User: A tryptophan sits among acidic and nonpolar side chains on a largely helical face of my target, a CinA C-terminal domain-containing protein from Pseudomonadota. What suits a nanobody there?

Target: MTDVELMQLSTEVGQHLLRLRATVTTVESCTGGWIAKVLTDIPGSSQWFERGFVTYSNEAKEELVGVTAASLDRFGAVSEQVVREMAEGARRLADANFALSISGIAGPDGGTAEKPVGTVWFGFAAVGRPTLTRQQVFSGDRETVRRQATAWALLTLRDHFLEN

Starting nanobody: QVQLQESGGGLVQPGGSLRLSCAASGFTISINNMNWVRQAPGEGREWVSSIMWFESRTYYADSVKGRFTIARDNVKNTLYLLMDSLKSDDTAVYYCARSFTDSTRENIEYLSWGQGTQVTVSS

In silico complex, binder last:
């Protein structure tokens, strides 16, 4: 997805959030704040995006958004359970209607056979709904993986929570 | 207000060709997974083809491979289905559909639909 297409997507997401009178927060690991950057590229975005978290270490996930040490030990940072806890913790702390979480292996190193480079887990927490979790494996270099993960997260938030 | 408007259907002889169009409004077609789905009389809906937001990857049902081509025009925000070597078995209502980003090839879930356009292949 190009920067122009990301801007178009962020505009659509912001319009839906504004229509719903809803707010979103983010808790990002491998994307390093790119989702928050895309959300805030839109003039007026303070109406639906107040804060985001960058949890670039396991300690930061625990301290900032309340991920449990047990989940990190059992499943690792790039896992369904950790992104669920990240999203739910961020949503509560931000008092937002929606939260999205991202944890993954952008590369070039850090992959395994079970979790190859490009593996990204996503969490989507919403008031009054079960937290949705998803996994993707993206191809390409580190910048491409992070860009695709940013796009995929916003597309999936829109599809499941913002368009009915 | 998401809208999908199909056109280009009609009556055609076996071996003939048609181009279906689907004009999209309220969303950007290039950043979505787009599909053609058809429904023959008295039958369920059958997936025909997809074009993905990711790398514009294209997929086809075995029944249409080599005869049908899915394409899009991002400037016109329009999805196409180019149908060649048409057979009587291709007679159906053809729907343009947007699928959820997290759908898999094995389980496509659809988010929005057009009204459909009739294709009739008869001698």
């Amino acid at each position: 997805m190009t920067d122009v297409e990301l801007m178009q997507l962020s505009t659509e997401v912001g319009q839906h959030l504004l229509r719903l009178r809803a707010t979103v927060t983010t808790v990002e690991s491998c994307t390093g704040g790119w989702i928050a950057k895309v959300l805030t590229d839109i003039p007026g975005s303070s109406q639906w995006f107040e804060r985001g978290f960058v949890t670039y270490s396991n300690e930061a996930k625990e301290e900032l958004v309340g991920v449990t040490a047990a989940s990190l030990d059992r499943f690792g940072a790039v896992s369904e359970q950790v992104v669920r806890e990240m999203a739910e913790g961020a949503r509560r702390l931000a008092d937002a209607n929606f939260a999205l979480s991202i944890s993954g292996i952008a590369g070039p190193d850090g992959g395994t056979a079970e979790k190859p480079v490009g593996t990204v887990w996503f969490g989507f927490a919403a008031v009054g709904r079960p937290t949705l979790t998803r996994q993707q494996v993206f191809s390409g270099d580190r910048e491409t993986v992070r860009r695709q993960a940013t796009a995929w997260a916003l597309l999936t938030l829109r599809d499941h929570f913002l368009e009915n | 207000q998401v809208q999908l408007q199909e056109s280009g259907g009609g009556l055609v002889q076996p071996g003939g060709s048609l181009r279906l169009s689907c004009a999209a409004s309220g969303f950007t077609i290039s950043i979505n997974n787009m599909n053609w789905v058809r429904q023959a009389p008295g039958e369920g809906r059958e997936w025909v083809s997809s074009i993905m937001w990711f790398e514009s990857r294209t997929y086809y049902a075995d029944s249409v491979k080599g005869r049908f081509t899915i394409a899009r025009d991002n400037v016109k925000n329009t999805l196409y289905l180019l149908m060649d070597s048409l057979k009587s078995d291709d007679t159906a209502v053809y729907y343009c559909a947007r699928s959820f980003t997290d759908s898999t090839r094995e389980n496509i879930e659809y988010l929005s639909w057009g009204q459909g356009t009739q294709v009739t292949v008869s001698s």

Model: That is target Trp152, which meets binder Trp53 in CDR2 and Thr101 and Asp102 in CDR3. Numbering runs sequentially along each chain. All structures and binding changes here are computed, not measured.

User: Could Thr101 to Val give the binder a tighter hold?

Model: Yes, a tighter hold is predicted, making this the incumbent, the design to build on. Valine gives up a side-chain hydrogen bond to target Asp159, keeps the backbone one, and rests against Leu155 and Thr156. This spot seems to prefer nonpolar packing.

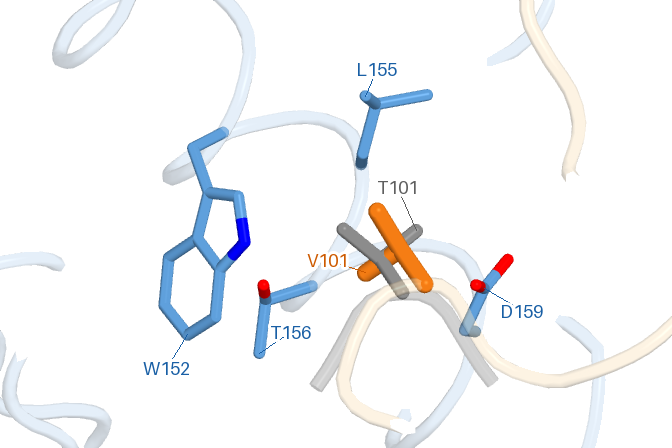
Thr101 to Val, with the old side chain gray, the new one orange, and target Trp152, Leu155, Thr156 and Asp159 blue. These views use one predicted model apiece and draw its polar contacts as dashes; the text counts only contacts that most of the models share.

User: Is the Ser30 to Tyr variant worth pursuing?

Model: Not for predicted binding, which is about unchanged, so serine stays. A hydrogen bond to target Glu5 becomes packing against it, apparently an even trade.

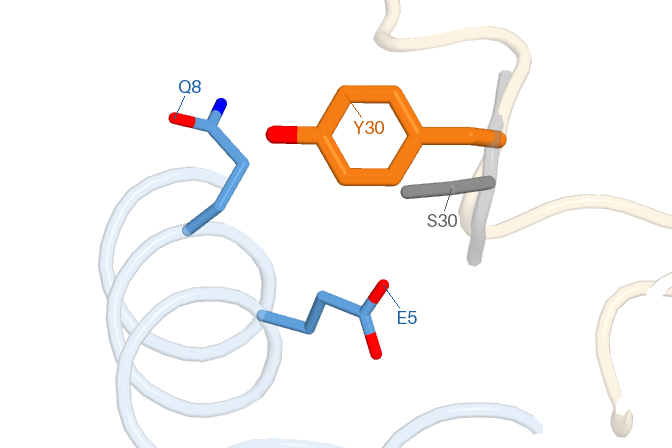
Ser30 to Tyr, with target Glu5 and Gln8.

User: Should Phe27 to Asp be avoided?

Model: Not necessarily; it is modelled as neutral, though not kept. Phenylalanine only grazes the target, while aspartate lies near its acidic Glu12 and Glu163. A new salt bridge from binder Arg98 to target Asp159 may offset the repulsion.

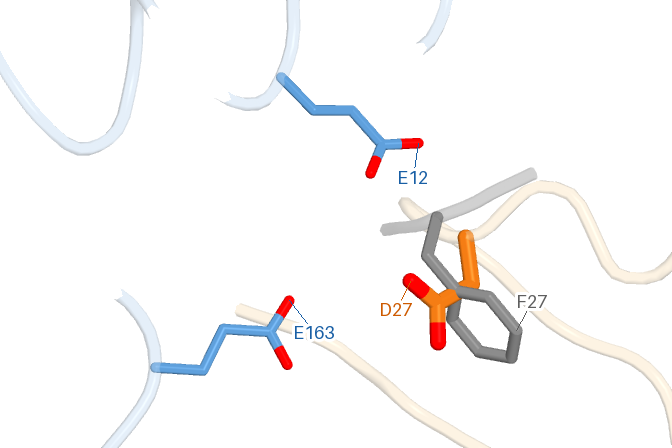
Phe27 to Asp, with target Glu12 and Glu163.

User: Does the Ile31 to Lys variant retain less affinity than the incumbent?

Model: Yes, far less is predicted. Isoleucine nestles against target Met1, Glu5 and Leu9, whereas the variant cannot be placed reliably. A charge probably suits this partly greasy patch poorly.

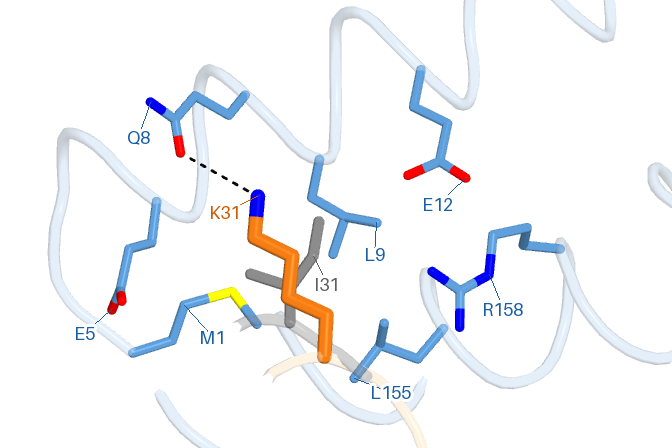
Ile31 to Lys, with target Met1, Glu5 and Leu9.

User: Could Glu55 to Asp with Val101 to Gly tighten the hold?

Model: No, the computed hold is looser. Position 55 makes no lasting contact either way. Glycine keeps the backbone bond to target Asp159 but loses the packing on Leu155 and Thr156, the likelier cause, although neither replacement is tested alone.

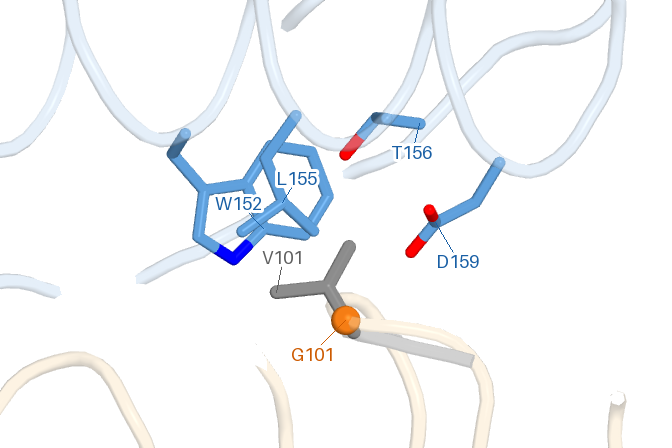
Val101 to Gly, with target Leu155, Thr156 and Asp159.

User: Is Asp102 to Asn worth pursuing?

Model: No, it is expected to bind far worse. Aspartate forms a salt bridge with target Arg134, hydrogen-bonds to His160 and lies against Trp152. Asparagine is similar in size yet yields no dependable pose, suggesting that the charge matters.

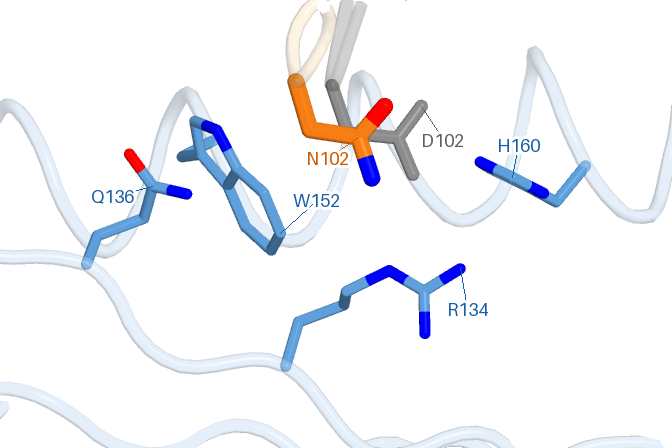
Asp102 to Asn, with target Arg134, Trp152 and His160.

User: Should I avoid Phe54 to Asp with Leu111 to Lys?

Model: No, the pair boosts predicted binding and joins the incumbent. Where leucine simply touches target Asp159, lysine bonds to its backbone and forms salt bridges with Asp159 and Glu163. Position 54 largely lets go of target Gln148. Charge pairing is a plausible explanation, but the replacements share the result.

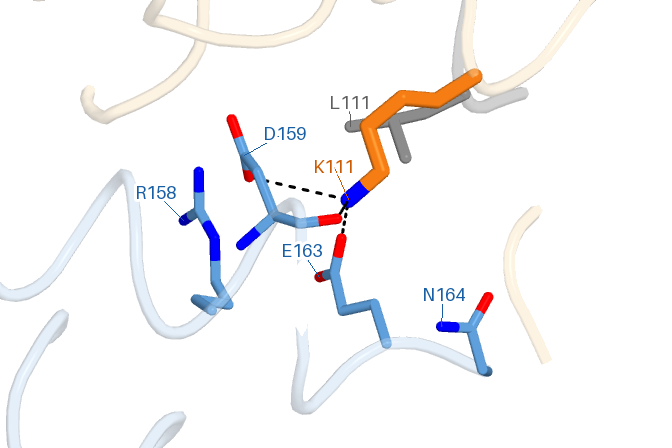
Leu111 to Lys, with target Asp159 and Glu163.

User: Does Asp54 to Arg leave less affinity than the incumbent has?

Model: Yes, far less in the prediction. Aspartate only brushes target Gln148; arginine hydrogen-bonds to it and to the Val137 backbone, and leans on Phe138. However, binder Ile31, Trp53 and Val101 lose their contacts with target Gln8, Gln148 and Trp152, respectively. Accommodating arginine may disturb the wider interface.

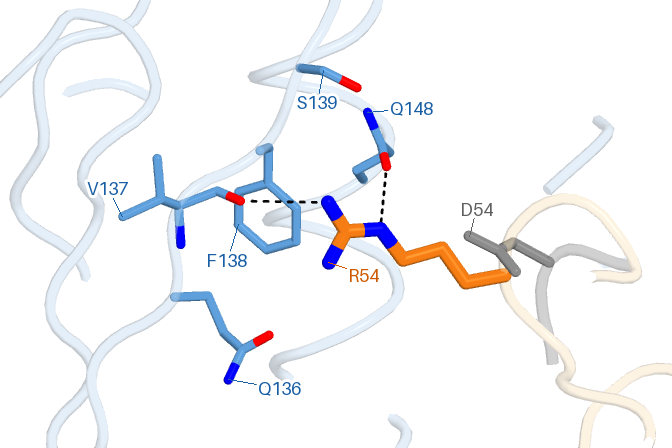
Asp54 to Arg, with target Val137, Phe138 and Gln148.

User: Could Phe27 to Arg with Asp102 to Trp strengthen the grip?

Model: No, the modelled grip is far weaker. The variant has no trustworthy placement. Binder Phe27 has no steady contact to lose, so suspicion falls on removing the salt bridge to target Arg134, though either replacement could contribute.

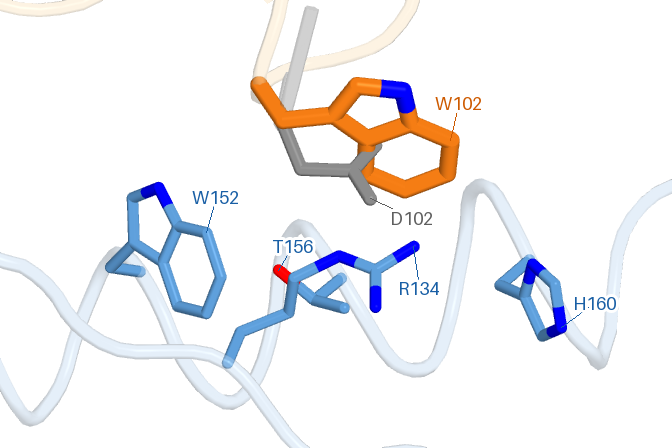
Asp102 to Trp, with target Arg134, Trp152 and His160.

User: Is Asp102 to Gly worth following up?

Model: No, predicted binding is far worse. Glycine hardly reaches target Arg134, Trp152 or His160, and the salt bridge and hydrogen bond vanish. Together with the asparagine result, this points to a need for the carboxylate.

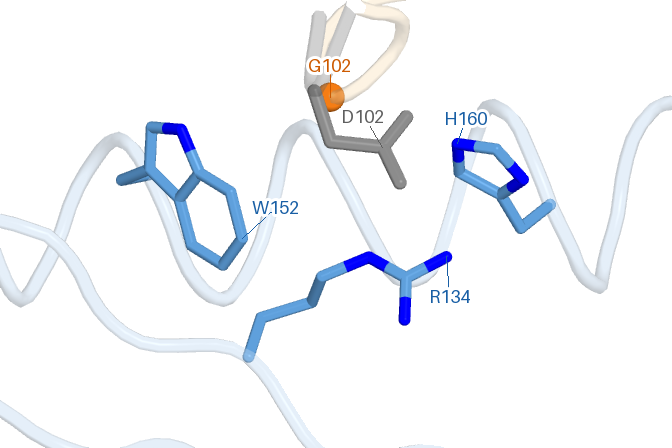
Asp102 to Gly, with target Arg134, Trp152 and His160.

User: Should Asn32 to Asp be avoided?

Model: Not necessarily; the computed effect is neutral, and the incumbent stands. A hydrogen bond to target Arg158 becomes a salt bridge, but the new charge also sits near target Asp159, which may cancel the benefit.

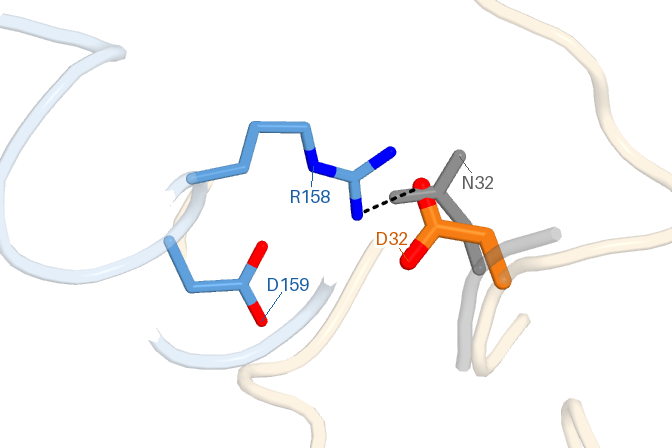
Asn32 to Asp, with target Arg158 and Asp159.

User: Does a variant with Asp54 to Phe, Glu55 to Gly and Arg105 to Pro retain less affinity?

Model: Yes, it is predicted to retain less. Phenylalanine regains target Gln148 while binder Trp53 loses it. Glycine removes a like charge near target Glu5, and position 105 has no steady contact. Glycine and proline might alter the loops, but the cause is not isolated.

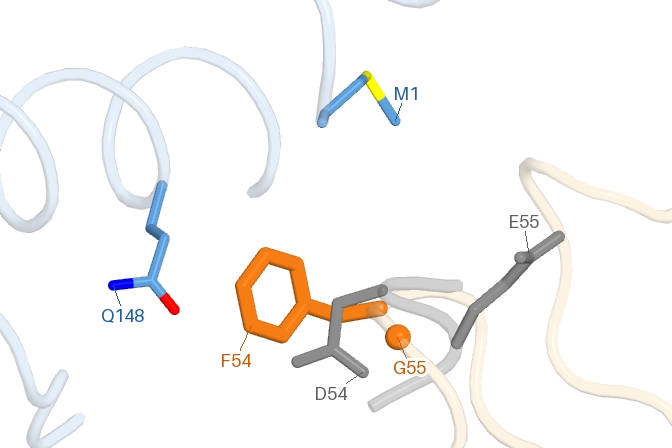
Asp54 to Phe and Glu55 to Gly, with target Met1 and Gln148.

User: Could Trp53 to Ser with Arg98 to Asn give a tighter hold?

Model: No, a far looser one is expected. The tryptophan spans target Met1, Gln148, Ala151, Trp152 and Leu155, a surface serine is too small to cover. Asparagine also forfeits the salt bridge to target Glu163. Either loss could matter.

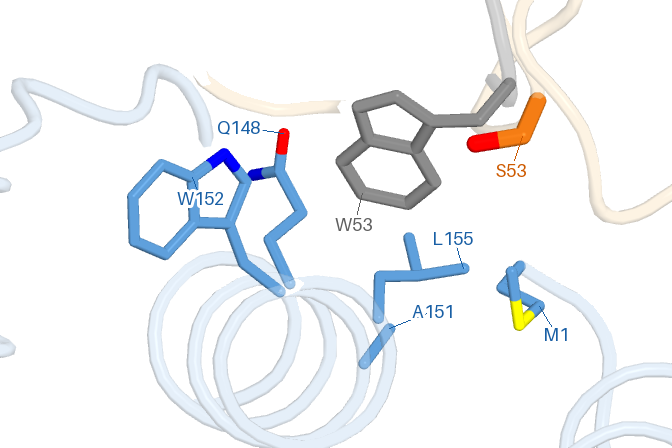
Trp53 to Ser, with target Met1, Gln148, Trp152 and Leu155.

User: Is combining Ile29 to Phe, Asn32 to Ser and Arg57 to Ser worthwhile?

Model: Yes, it is predicted to bind better and becomes the incumbent. The replaced residues' contacts do not explain why: positions 29 and 57 have no stable partner, and 32 loses its hydrogen bond to target Arg158. CDR1 may settle differently, since binder Thr28 and Ser30 gain hydrogen bonds to target Glu12 and Glu5, and binder Ile31 reaches target Leu155.

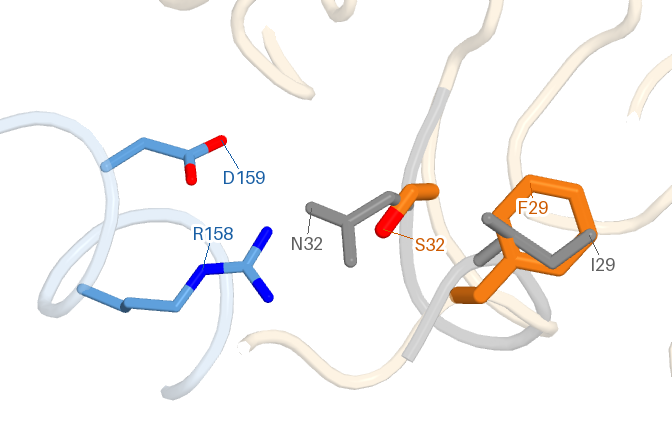
Asn32 to Ser and Ile29 to Phe, with target Arg158 and Asp159.

User: Should I avoid Ile31 to Leu with Glu55 to Gly and Arg105 to Pro?

Model: Yes, computed binding drops. Leucine keeps target Leu9 and adds a backbone hydrogen bond to Arg158, but loses Met1, Glu5 and Leu155. Isoleucine's shape may fit better. However, the other two replacements, though without steady contacts, also appear in an earlier unfavorable variant.

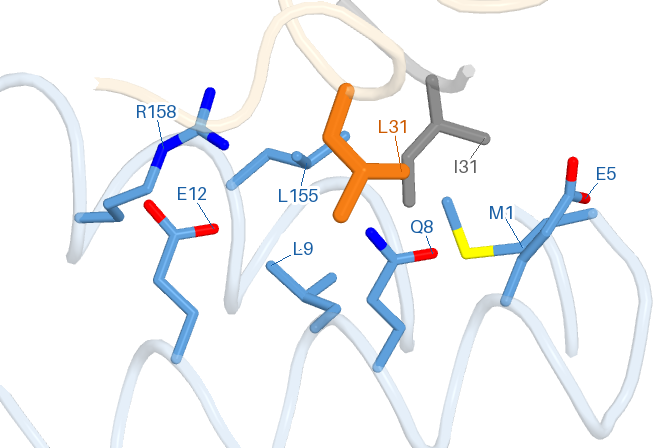
Ile31 to Leu, with target Met1, Glu5, Leu9, Leu155 and Arg158.

User: Do Met52 to Phe, Phe100 to Tyr and Asp102 to Gly together leave less affinity?

Model: Yes, much less is predicted, and no reliable pose emerges. In the incumbent, Met52 has no steady partner and Phe100 rests on target Asp159 and His160. Glycine at 102 is already damaging alone, so this says little about its companions.

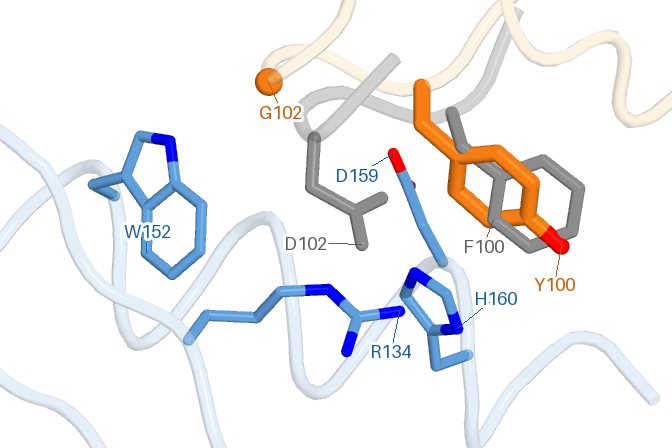
Asp102 to Gly and Phe100 to Tyr, with target Arg134, Asp159 and His160.

User: Could Phe29 to Val, Val101 to Thr and Ile108 to Val tighten the hold?

Model: No, the modelled hold is far looser. Threonine regains its hydrogen bond to target Asp159 but loses Thr156, consistent with the earlier preference for valine. Positions 29 and 108 make no lasting contact, though they could act indirectly.

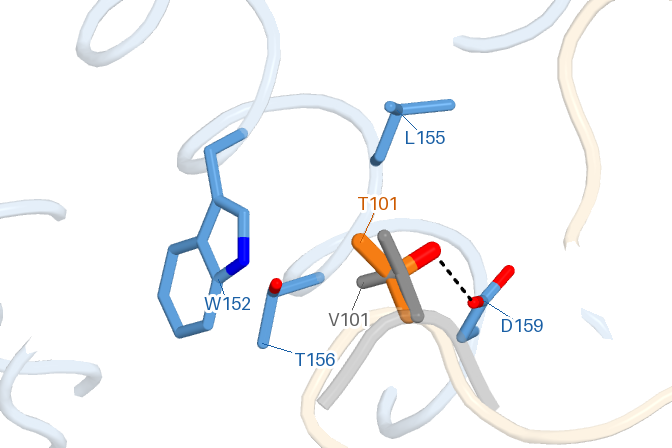
Val101 to Thr, with target Trp152, Leu155, Thr156 and Asp159.

User: Which design comes out best?

Model: The incumbent carrying Ile29 to Phe, Asn32 to Ser, Phe54 to Asp, Arg57 to Ser, Thr101 to Val and Leu111 to Lys. It is predicted to bind far better than the start, with a confidently modelled interface.

Its sequence: QVQLQESGGGLVQPGGSLRLSCAASGFTFSISNMNWVRQAPGEGREWVSSIMWDESSTYYADSVKGRFTIARDNVKNTLYLLMDSLKSDDTAVYYCARSFVDSTRENIEYKSWGQGTQVTVSS

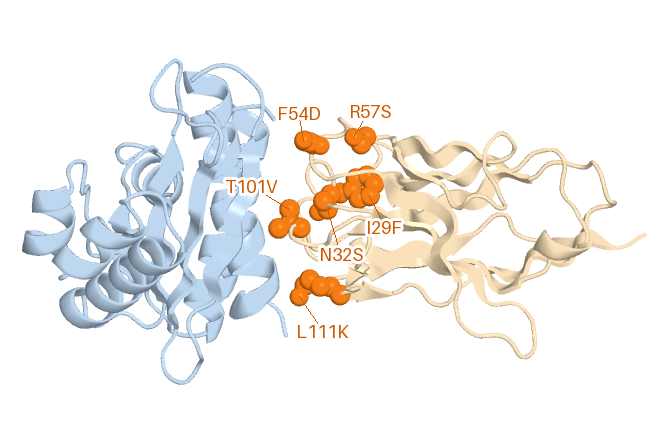
The whole final complex, target pale blue and binder pale orange, with side chains that differ from the start as orange spheres.

User: So what does this target want from a binder?

Model: The predictions favor a nonpolar center bordered by matched charges. Binder Trp53 and Val101 cover target Trp152 and Leu155, with Ile31 and Phe100 packing alongside. Binder position 102 calls for aspartate, facing target Arg134 and His160. Positive side chains at 98 and 111 complement the target's acidic Asp159 and Glu163 patch, while hydroxyls at 28 and 30 bond to target Glu12 and Glu5, with 30 open to change.

The predictions argue most clearly against removing the carboxylate at 102, or placing lysine at 31, arginine at 54 or threonine at 101. Combined replacements also caution against shrinking Trp53 and Arg98, stripping the side chain from 101, or pairing glycine at 55 with proline at 105. An added polar contact is no sure gain when it costs packing or brings like charges together.